# Mutating an antibody Fv against a Bacteroidota Kazal-like domain

Target, a Kazal-like domain-containing protein from Bacteroidota: MKTKSFIIALFALLMMSFQCEEQNPADEVLADCIDPELIRKDMACLMIYDPVCGCDGKTYGNSCLAGISGVKSFEKGECPK

Starting Fv: VH: EVQLQQSGAELVRPGALVKLSCKASGFDLTTFYIHWVKQRPEQGLELIGWILPLNGKAIYDPKFQDKASITADTSSNTAYLQLSSLTSEDTAVYYCARLGWYQKLYWGQGTTLTVSS VL: DIKMTQSPSSMSASLGESVTITCKASRDAKKYVSWYQQKPWKSPKTLIYYADNLEDGVPSRFSGSGSGQDYSLTISSLESDDTATYYCLQVSEDTMTFGSGTKLELK

Modelled complex:
Amino acid sequence: MKTKSFIIALFALLMMSFQCEEQNPADEVLADCIDPELIRKDMACLMIYDPVCGCDGKTYGNSCLAGISGVKSFEKGECPK
Amino acid sequence: EVQLQQSGAELVRPGALVKLSCKASGFDLTTFYIHWVKQRPEQGLELIGWILPLNGKAIYDPKFQDKASITADTSSNTAYLQLSSLTSEDTAVYYCARLGWYQKLYWGQGTTLTVSS
Amino acid sequence: DIKMTQSPSSMSASLGESVTITCKASRDAKKYVSWYQQKPWKSPKTLIYYADNLEDGVPSRFSGSGSGQDYSLTISSLESDDTATYYCLQVSEDTMTFGSGTKLELK
């Protein structure tokens, strides 16, 4: 047995656990920008076009639409292309 | 640039159902309202309704409440107009449109629907 | 909600003349009125937005004016290419309303 085999398996498990917490930069940016607690799927927004650029890099038709999408911060105007 | 590409002409019989498409390019459809407009031959422009693709909520002019169903598929960047129980009164060109700065409209090229008995 | 009364419904004019088309809103439209040109088998093309701003690429012989309830489109020095139907559009916070259209023909 088997003790050497057991130690190797435990070390591999630790490495897999360590890797599971790693996120790519795009997922981390979205997590920082979108707050699920701010999402208001049932809330109505007016239909006017007065765009904002969300912290997620998306243009929203108006600030209300950004807000109900859970966006934490935005700037006036369309996102830069 | 903002573009709306609509599906091709349709010739259908009365009582049928048709689904027209409007594919957006140059912007992500998800966070913009998309409007549908009807124009009967030699007549003016009528608003059918609009949708916010983000939540799938559609709002209809009362005249179209029992005629039209507006949907969107954000994965394909496409909005749809479904018309049911077709009659000759549904023969028209159908436009999709999006609001822009100062509330001007960007128009699709239109889809001609002919309902013929 | 807001009714748009467009007049006239049709008109004839000669090359080089100036014409004016009007739209009256049933209540204050706050200058959110735009004007569109439509030729047969084509989608509407923006001419004027926010009552008096000329869309890029539109000839300067087109001009818009108005505030409150009263809006107009003026076409000066008519050209043959101006034969079309013209529509006003009002956009509010909760809907949009088109004028009934003006068919312009050259004599």

The site centred on a target loop running from Cys45 to Tyr49, with the exposed hydrophobic run Leu46, Met47 and Ile48. Around it lay a strand (Lys58 to Tyr60), a helix (Leu65, Ile68, Ser69) and loop residues including Lys41, Gly61 and Glu78.

All structures and mutation effects here were computed, not measured. Each mutant was compared with the template, meaning the best design so far. Antibody residues carry VH or VL and are numbered sequentially along each chain; residues without a prefix belong to the target.

## 1. VH G100L

VH G100L left predicted affinity about flat, so the template stayed. VH Gly100 in CDR-H3 only grazed Tyr49, and leucine did no more, while VH Arg98 stopped packing against that ring. The added bulk apparently found nothing to fill.

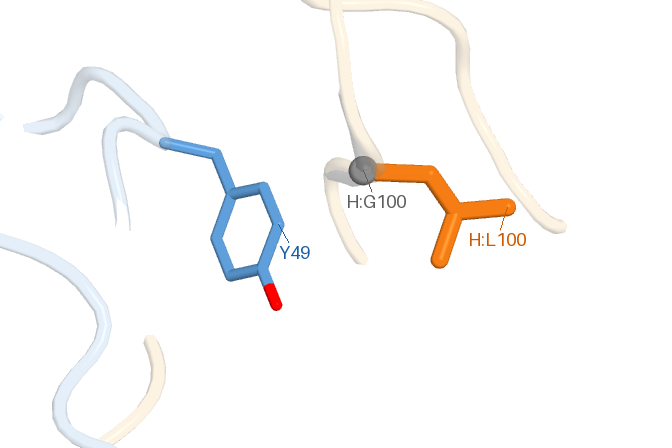
VH G100L beside target Tyr49, with the old side chain gray, the new one orange and target residues blue. Throughout, dashed lines are the polar contacts of just the one model drawn; the text goes by what most predictions agree on, which may be fewer bonds.

## 2. VH Q103E

For VH Q103E, binding probably deteriorated sharply. VH Gln103 had packed against Ile48 and Tyr49 and hydrogen-bonded to the Tyr49 backbone; the mutant could not be placed reliably. Glutamate has nearly the same shape, but it cannot donate a hydrogen bond and is costly to bury, either of which could explain the drop.

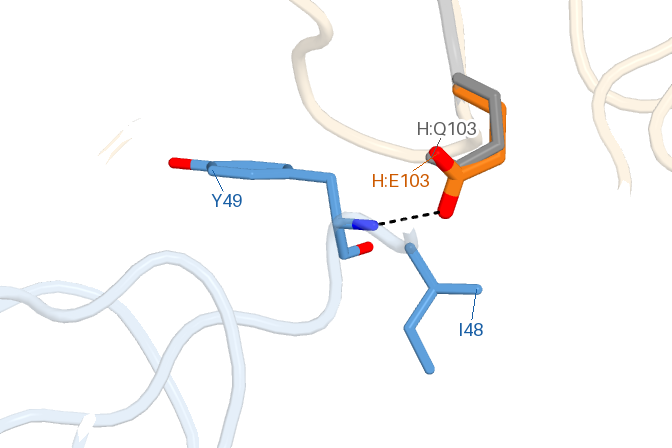
VH Q103E with target Ile48 and Tyr49.

## 3. VH L99F

VH L99F was predicted to lower affinity. Phenylalanine packed against Met47 just as leucine had, and VH His35 joined in. The contacts did not explain the loss, though a rigid ring may have fitted this space less well.

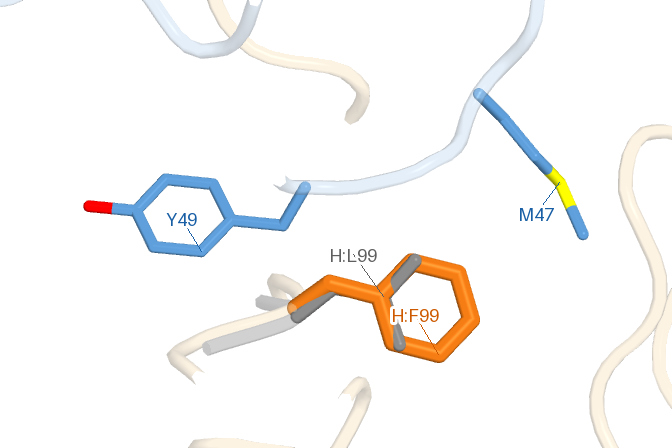
VH L99F with target Met47 and Tyr49.

## 4. VH Y33E/R98M

VH Y33E/R98M sent predicted affinity far down. VH Tyr33 had covered Leu46 and Met47 and hydrogen-bonded to the Cys45 backbone, while VH Arg98 had packed against Tyr49 and hydrogen-bonded to it. No dependable binding mode emerged for the mutant. A carboxylate seemed a poor match for that hydrophobic loop, but the two effects could not be separated.

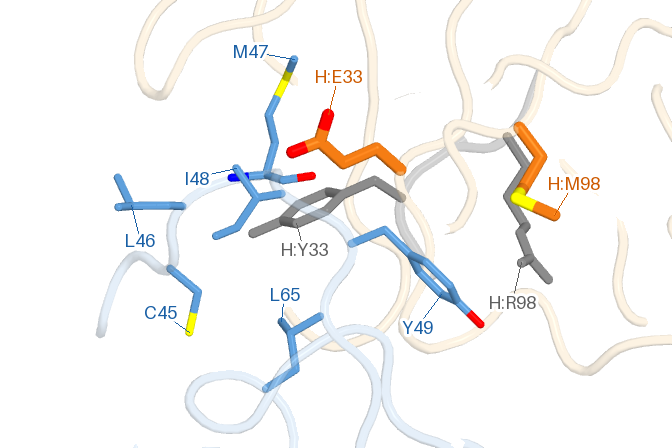
VH Y33E/R98M laid onto the template's pose, with target Cys45 to Tyr49 and Leu65.

## 5. VH R98L

With VH R98L alone, binding probably weakened. Leucine could not supply arginine's hydrogen bond to Tyr49, and the mutant's position on the target was uncertain. Arginine at the base of CDR-H3 often supports the loop's shape, so the cost may have been structural.

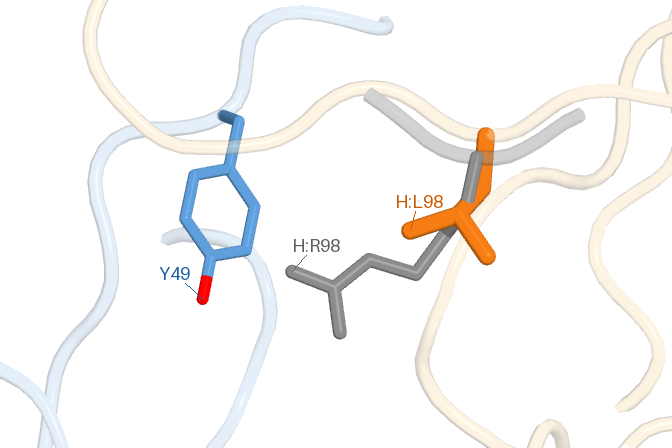
VH R98L beside target Tyr49.

## 6. VH L52V/L54V

VH L52V/L54V came out as affinity-lowering in the prediction. These CDR-H2 positions kept their respective helix contacts, Leu65 and Ile68, and VH Val54 added Ser69. VH Tyr33 gained contacts with Cys45 and Leu46, but VH Asn55 switched its backbone hydrogen bond from Lys41 to Arg40, and VH Arg98 let go of Tyr49. The shorter side chains may have shifted how the Fv sat.

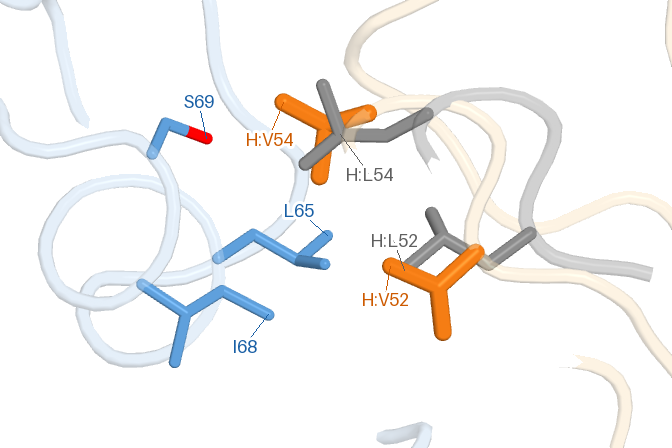
VH L52V/L54V with target Leu65, Ile68 and Ser69.

## 7. VH T31E

Predicted affinity went down with VH T31E. VH Thr31 in CDR-H1 had hydrogen-bonded to the Thr59 backbone. Glutamate traded that for packing and a salt bridge with Lys58, keeping the Tyr60 contact and the main-chain bond to Gly61. VH Arg98 also lost Tyr49. An exposed salt bridge apparently did not replace threonine's close fit against the strand.

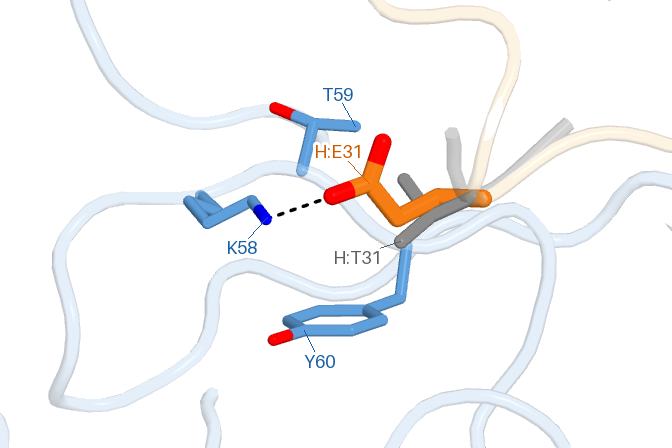
VH T31E with target Lys58, Thr59 and Tyr60.

## 8. VH T31R

For VH T31R, binding probably fell steeply. Threonine's fit along Thr59 to Gly61 gave way to a complex that could not be modelled confidently. Long side chains of both charges had now fared poorly here, suggesting that size mattered.

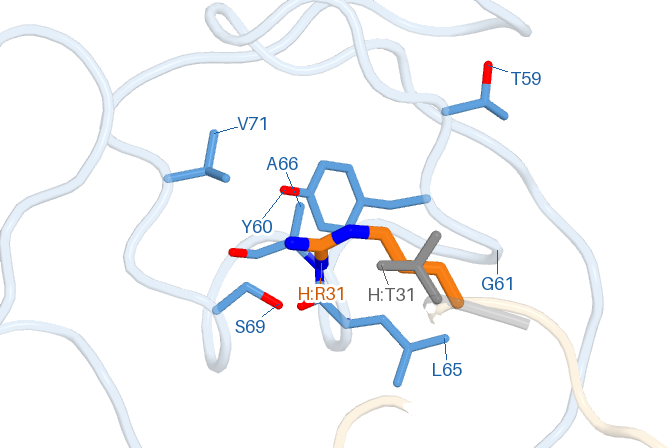
VH T31R laid onto the template's pose, with target Thr59 to Gly61, Leu65 and Ser69.

## 9. VH Y33F

VH Y33F was predicted to enhance affinity and became the template. Removing the hydroxyl cost the hydrogen bond to the Cys45 backbone, but the ring now packed against Cys45 and Leu65 as well as Leu46 and Met47. VH His35 gained contact with Met47 as VL Met96 lost it, and VH Arg98 stopped packing on Tyr49. This hydrophobic patch between loop and helix seemed to prefer a fully nonpolar ring.

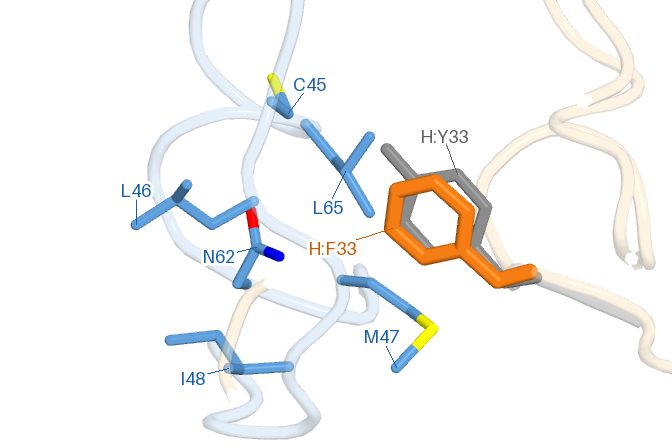
VH Y33F with target Cys45 to Ile48, Asn62 and Leu65.

## 10. VH F32K

VH F32K moved predicted affinity down. VH Phe32 had packed against Tyr49, Thr59 and Gly61. Lysine kept Tyr49 and hydrogen-bonded to the Thr59 backbone, as did VH Thr31, while VL Met96 returned to Met47. Those gains may not have paid for partly burying a charge.

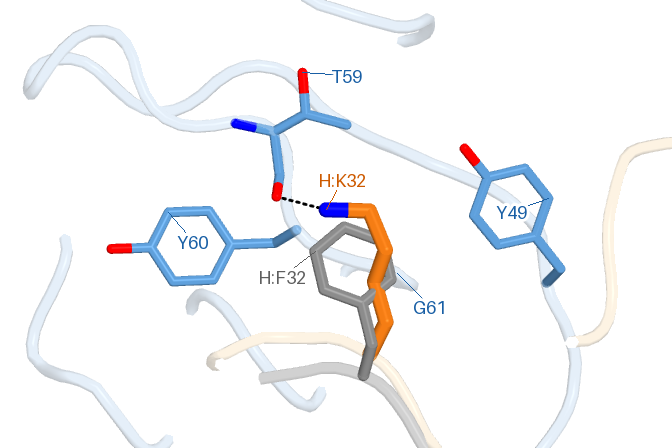
VH F32K with target Tyr49 and Thr59 to Gly61.

## 11. VH L54Y/VL E93K

For VH L54Y/VL E93K, binding probably deteriorated. Tyrosine kept leucine's contacts with Lys41 and Ile68, adding Ser69 and a hydrogen bond to the Ile68 backbone. In CDR-L3, lysine preserved glutamate's packing on Leu46 and Ile48 and its main-chain bond to Met47. VL Met96 replaced VH His35 against Met47. Nothing in these contacts clearly accounted for the decline, and either mutation could have caused it.

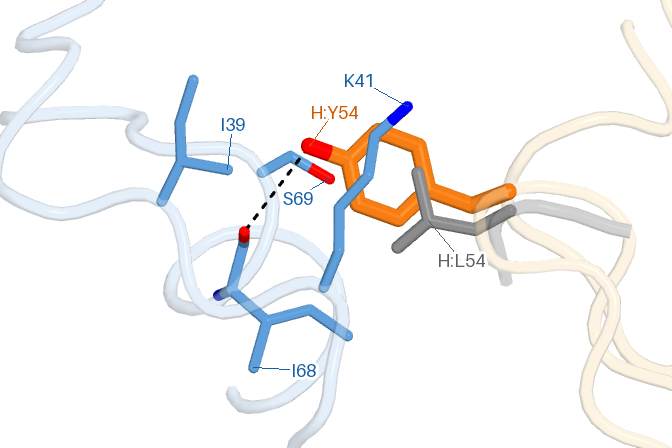
VH L54Y with target Ile39, Lys41, Ile68 and Ser69.

## 12. VH F32L/VL S92H

VH F32L/VL S92H was predicted to raise affinity, and both mutations entered the template. VH Leu32 kept only the Tyr49 contact, and VL His92 had no stable contact where serine had brushed Met47.

Around them, VH Thr31 hydrogen-bonded to the Thr59 backbone, and VL Asp94 took over Leu46 from VL Glu93 and hydrogen-bonded to the Met47 backbone. VH Asp28 lost its salt bridge to Lys58, and VH Phe33 lost Cys45. The benefit may have come from neighbours settling differently, but neither mutation could be credited alone.

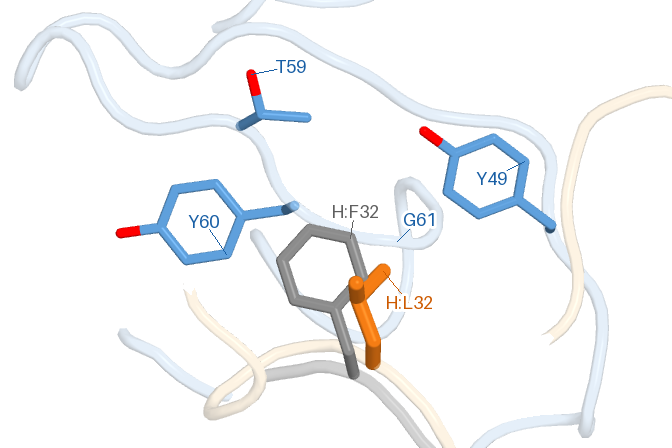
VH F32L with target Tyr49 and Thr59 to Gly61.

## 13. VH L99S

Predicted affinity dropped with VH L99S. Leucine had packed against Met47, whereas serine only skimmed Met47 and Tyr49. VL Asp94 lost its hydrogen bond, although VH Phe33 regained Cys45 and VL Glu93 regained Leu46. The small polar side chain likely left the methionine poorly enclosed.

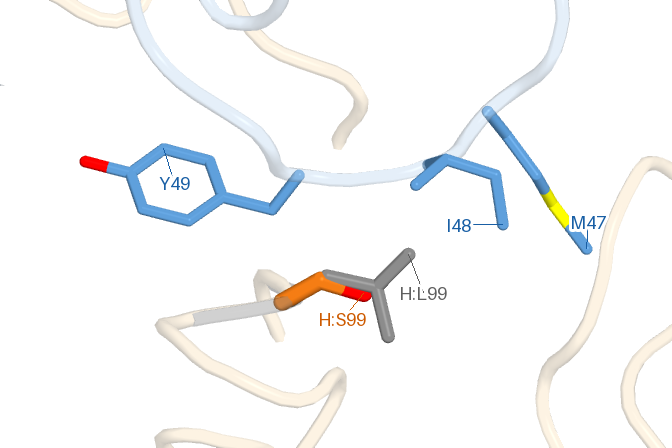
VH L99S with target Met47, Ile48 and Tyr49.

## 14. VH K57R

With VH K57R, binding probably stayed much the same, and the template was kept. VH Lys57 in CDR-H2 had no lasting target contact, and arginine just reached Ala44. A swap that conserved charge at the rim had little to act on.

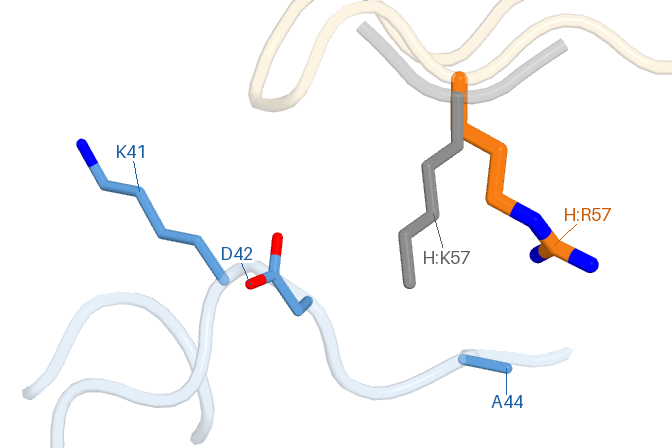
VH K57R near target Lys41, Asp42 and Ala44.

## 15. VH H35L/VL D94N

VH H35L/VL D94N was modelled as affinity-lowering. Leucine largely gave up histidine's packing on Met47, while asparagine retained aspartate's Leu46 contact and Met47 backbone bond. VH Leu99 gained Ile48 and Tyr49, and VL Met96 touched Met47 again. Looser packing at VH position 35 was a plausible cause, though the lost VL charge could also have mattered.

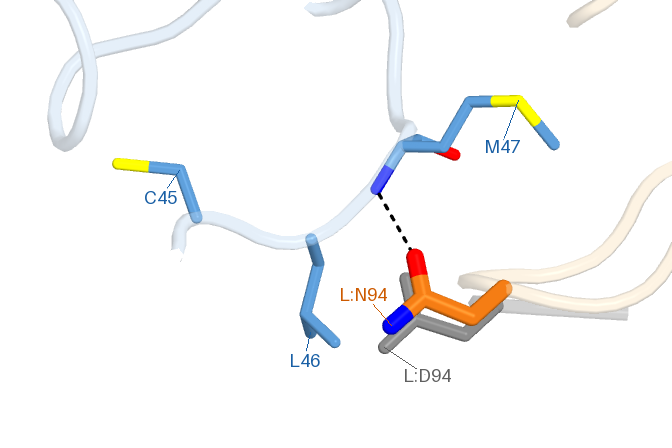
VL D94N with target Cys45, Leu46 and Met47.

## 16. VH L99P

VH L99P brought a large fall in predicted affinity. Like serine, proline exchanged leucine's packing for glancing contact with Met47 and Tyr49, and the VL Asp94 hydrogen bond disappeared. Proline also restricts the backbone and lacks an amide hydrogen, so it may have strained CDR-H3.

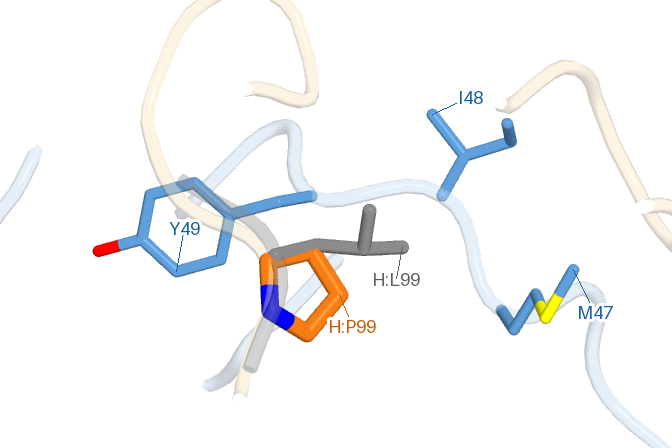
VH L99P with target Met47, Ile48 and Tyr49.

## 17. VH L54F

For VH L54F, binding probably improved, and the mutation was kept. Leucine had touched only Ile68 in this template, while phenylalanine spanned Lys41, Ile68 and Ser69. VH Asp28 recovered its Lys58 salt bridge, VH Thr31 packed against Lys58 and VH Phe33 regained Cys45, though VH Leu32 lost Tyr49. The broad ring seemed to bridge loop and helix. Tyrosine had reached the same residues, so its hydroxyl or the accompanying VL E93K may have held that mutant back.

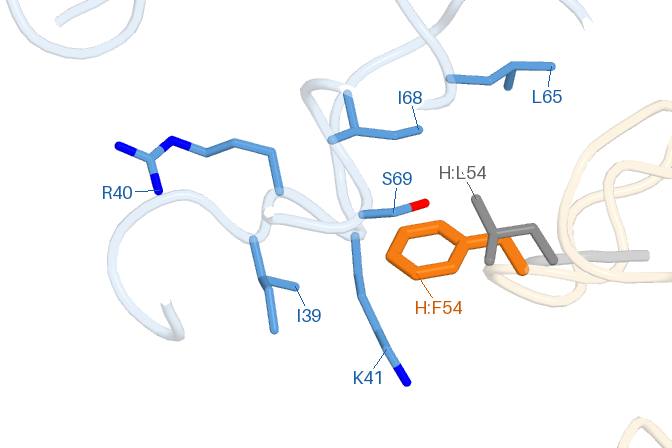
VH L54F with target Ile39 to Lys41, Leu65, Ile68 and Ser69.

## The best design and what the target favors

The best design carried VH F32L/Y33F/L54F and VL S92H. It was predicted to bind far better than the starting Fv, with a confidently modelled interface.

Final Fv: VH: EVQLQQSGAELVRPGALVKLSCKASGFDLTTLFIHWVKQRPEQGLELIGWILPFNGKAIYDPKFQDKASITADTSSNTAYLQLSSLTSEDTAVYYCARLGWYQKLYWGQGTTLTVSS VL: DIKMTQSPSSMSASLGESVTITCKASRDAKKYVSWYQQKPWKSPKTLIYYADNLEDGVPSRFSGSGSGQDYSLTISSLESDDTATYYCLQVHEDTMTFGSGTKLELK

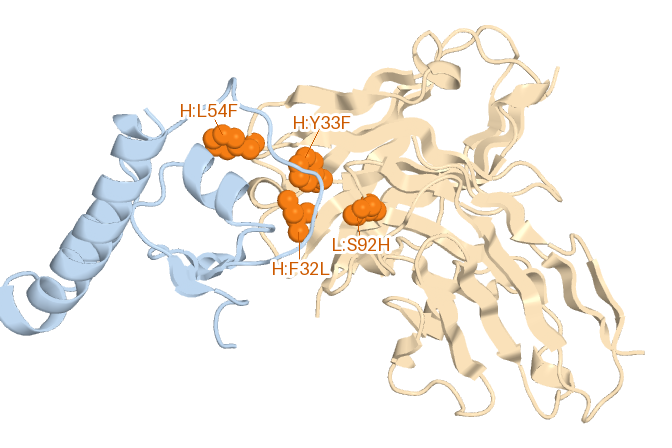
The final complex, with the target pale blue, the Fv pale orange and mutated side chains as orange spheres.

The predictions favored enclosing Met47 with VH Phe33, His35, Trp50 and Leu99. Phenylalanine beat tyrosine at VH 33, and leucine beat larger, smaller and more rigid residues at VH 99. The helix was best served by nonpolar cover, with VH Leu52 on Leu65 and VH Phe54 on Ile68 and Ser69.

The favored polar contacts mostly read the target's backbone: small VH Thr31 at Thr59 and Gly61, neutral VH Gln103 at Tyr49, VH Asn55 at Lys41 and VL Asp94 at Met47. VH Trp101 against Tyr49, Pro51 and Glu78, and VH Asp28 against Lys58, completed the interface but were never varied.

The predictions argued against introducing charges at VH 31, 32 or 103, and against proline at VH 99. They also favored keeping VH Arg98, even though it ended without a direct target contact.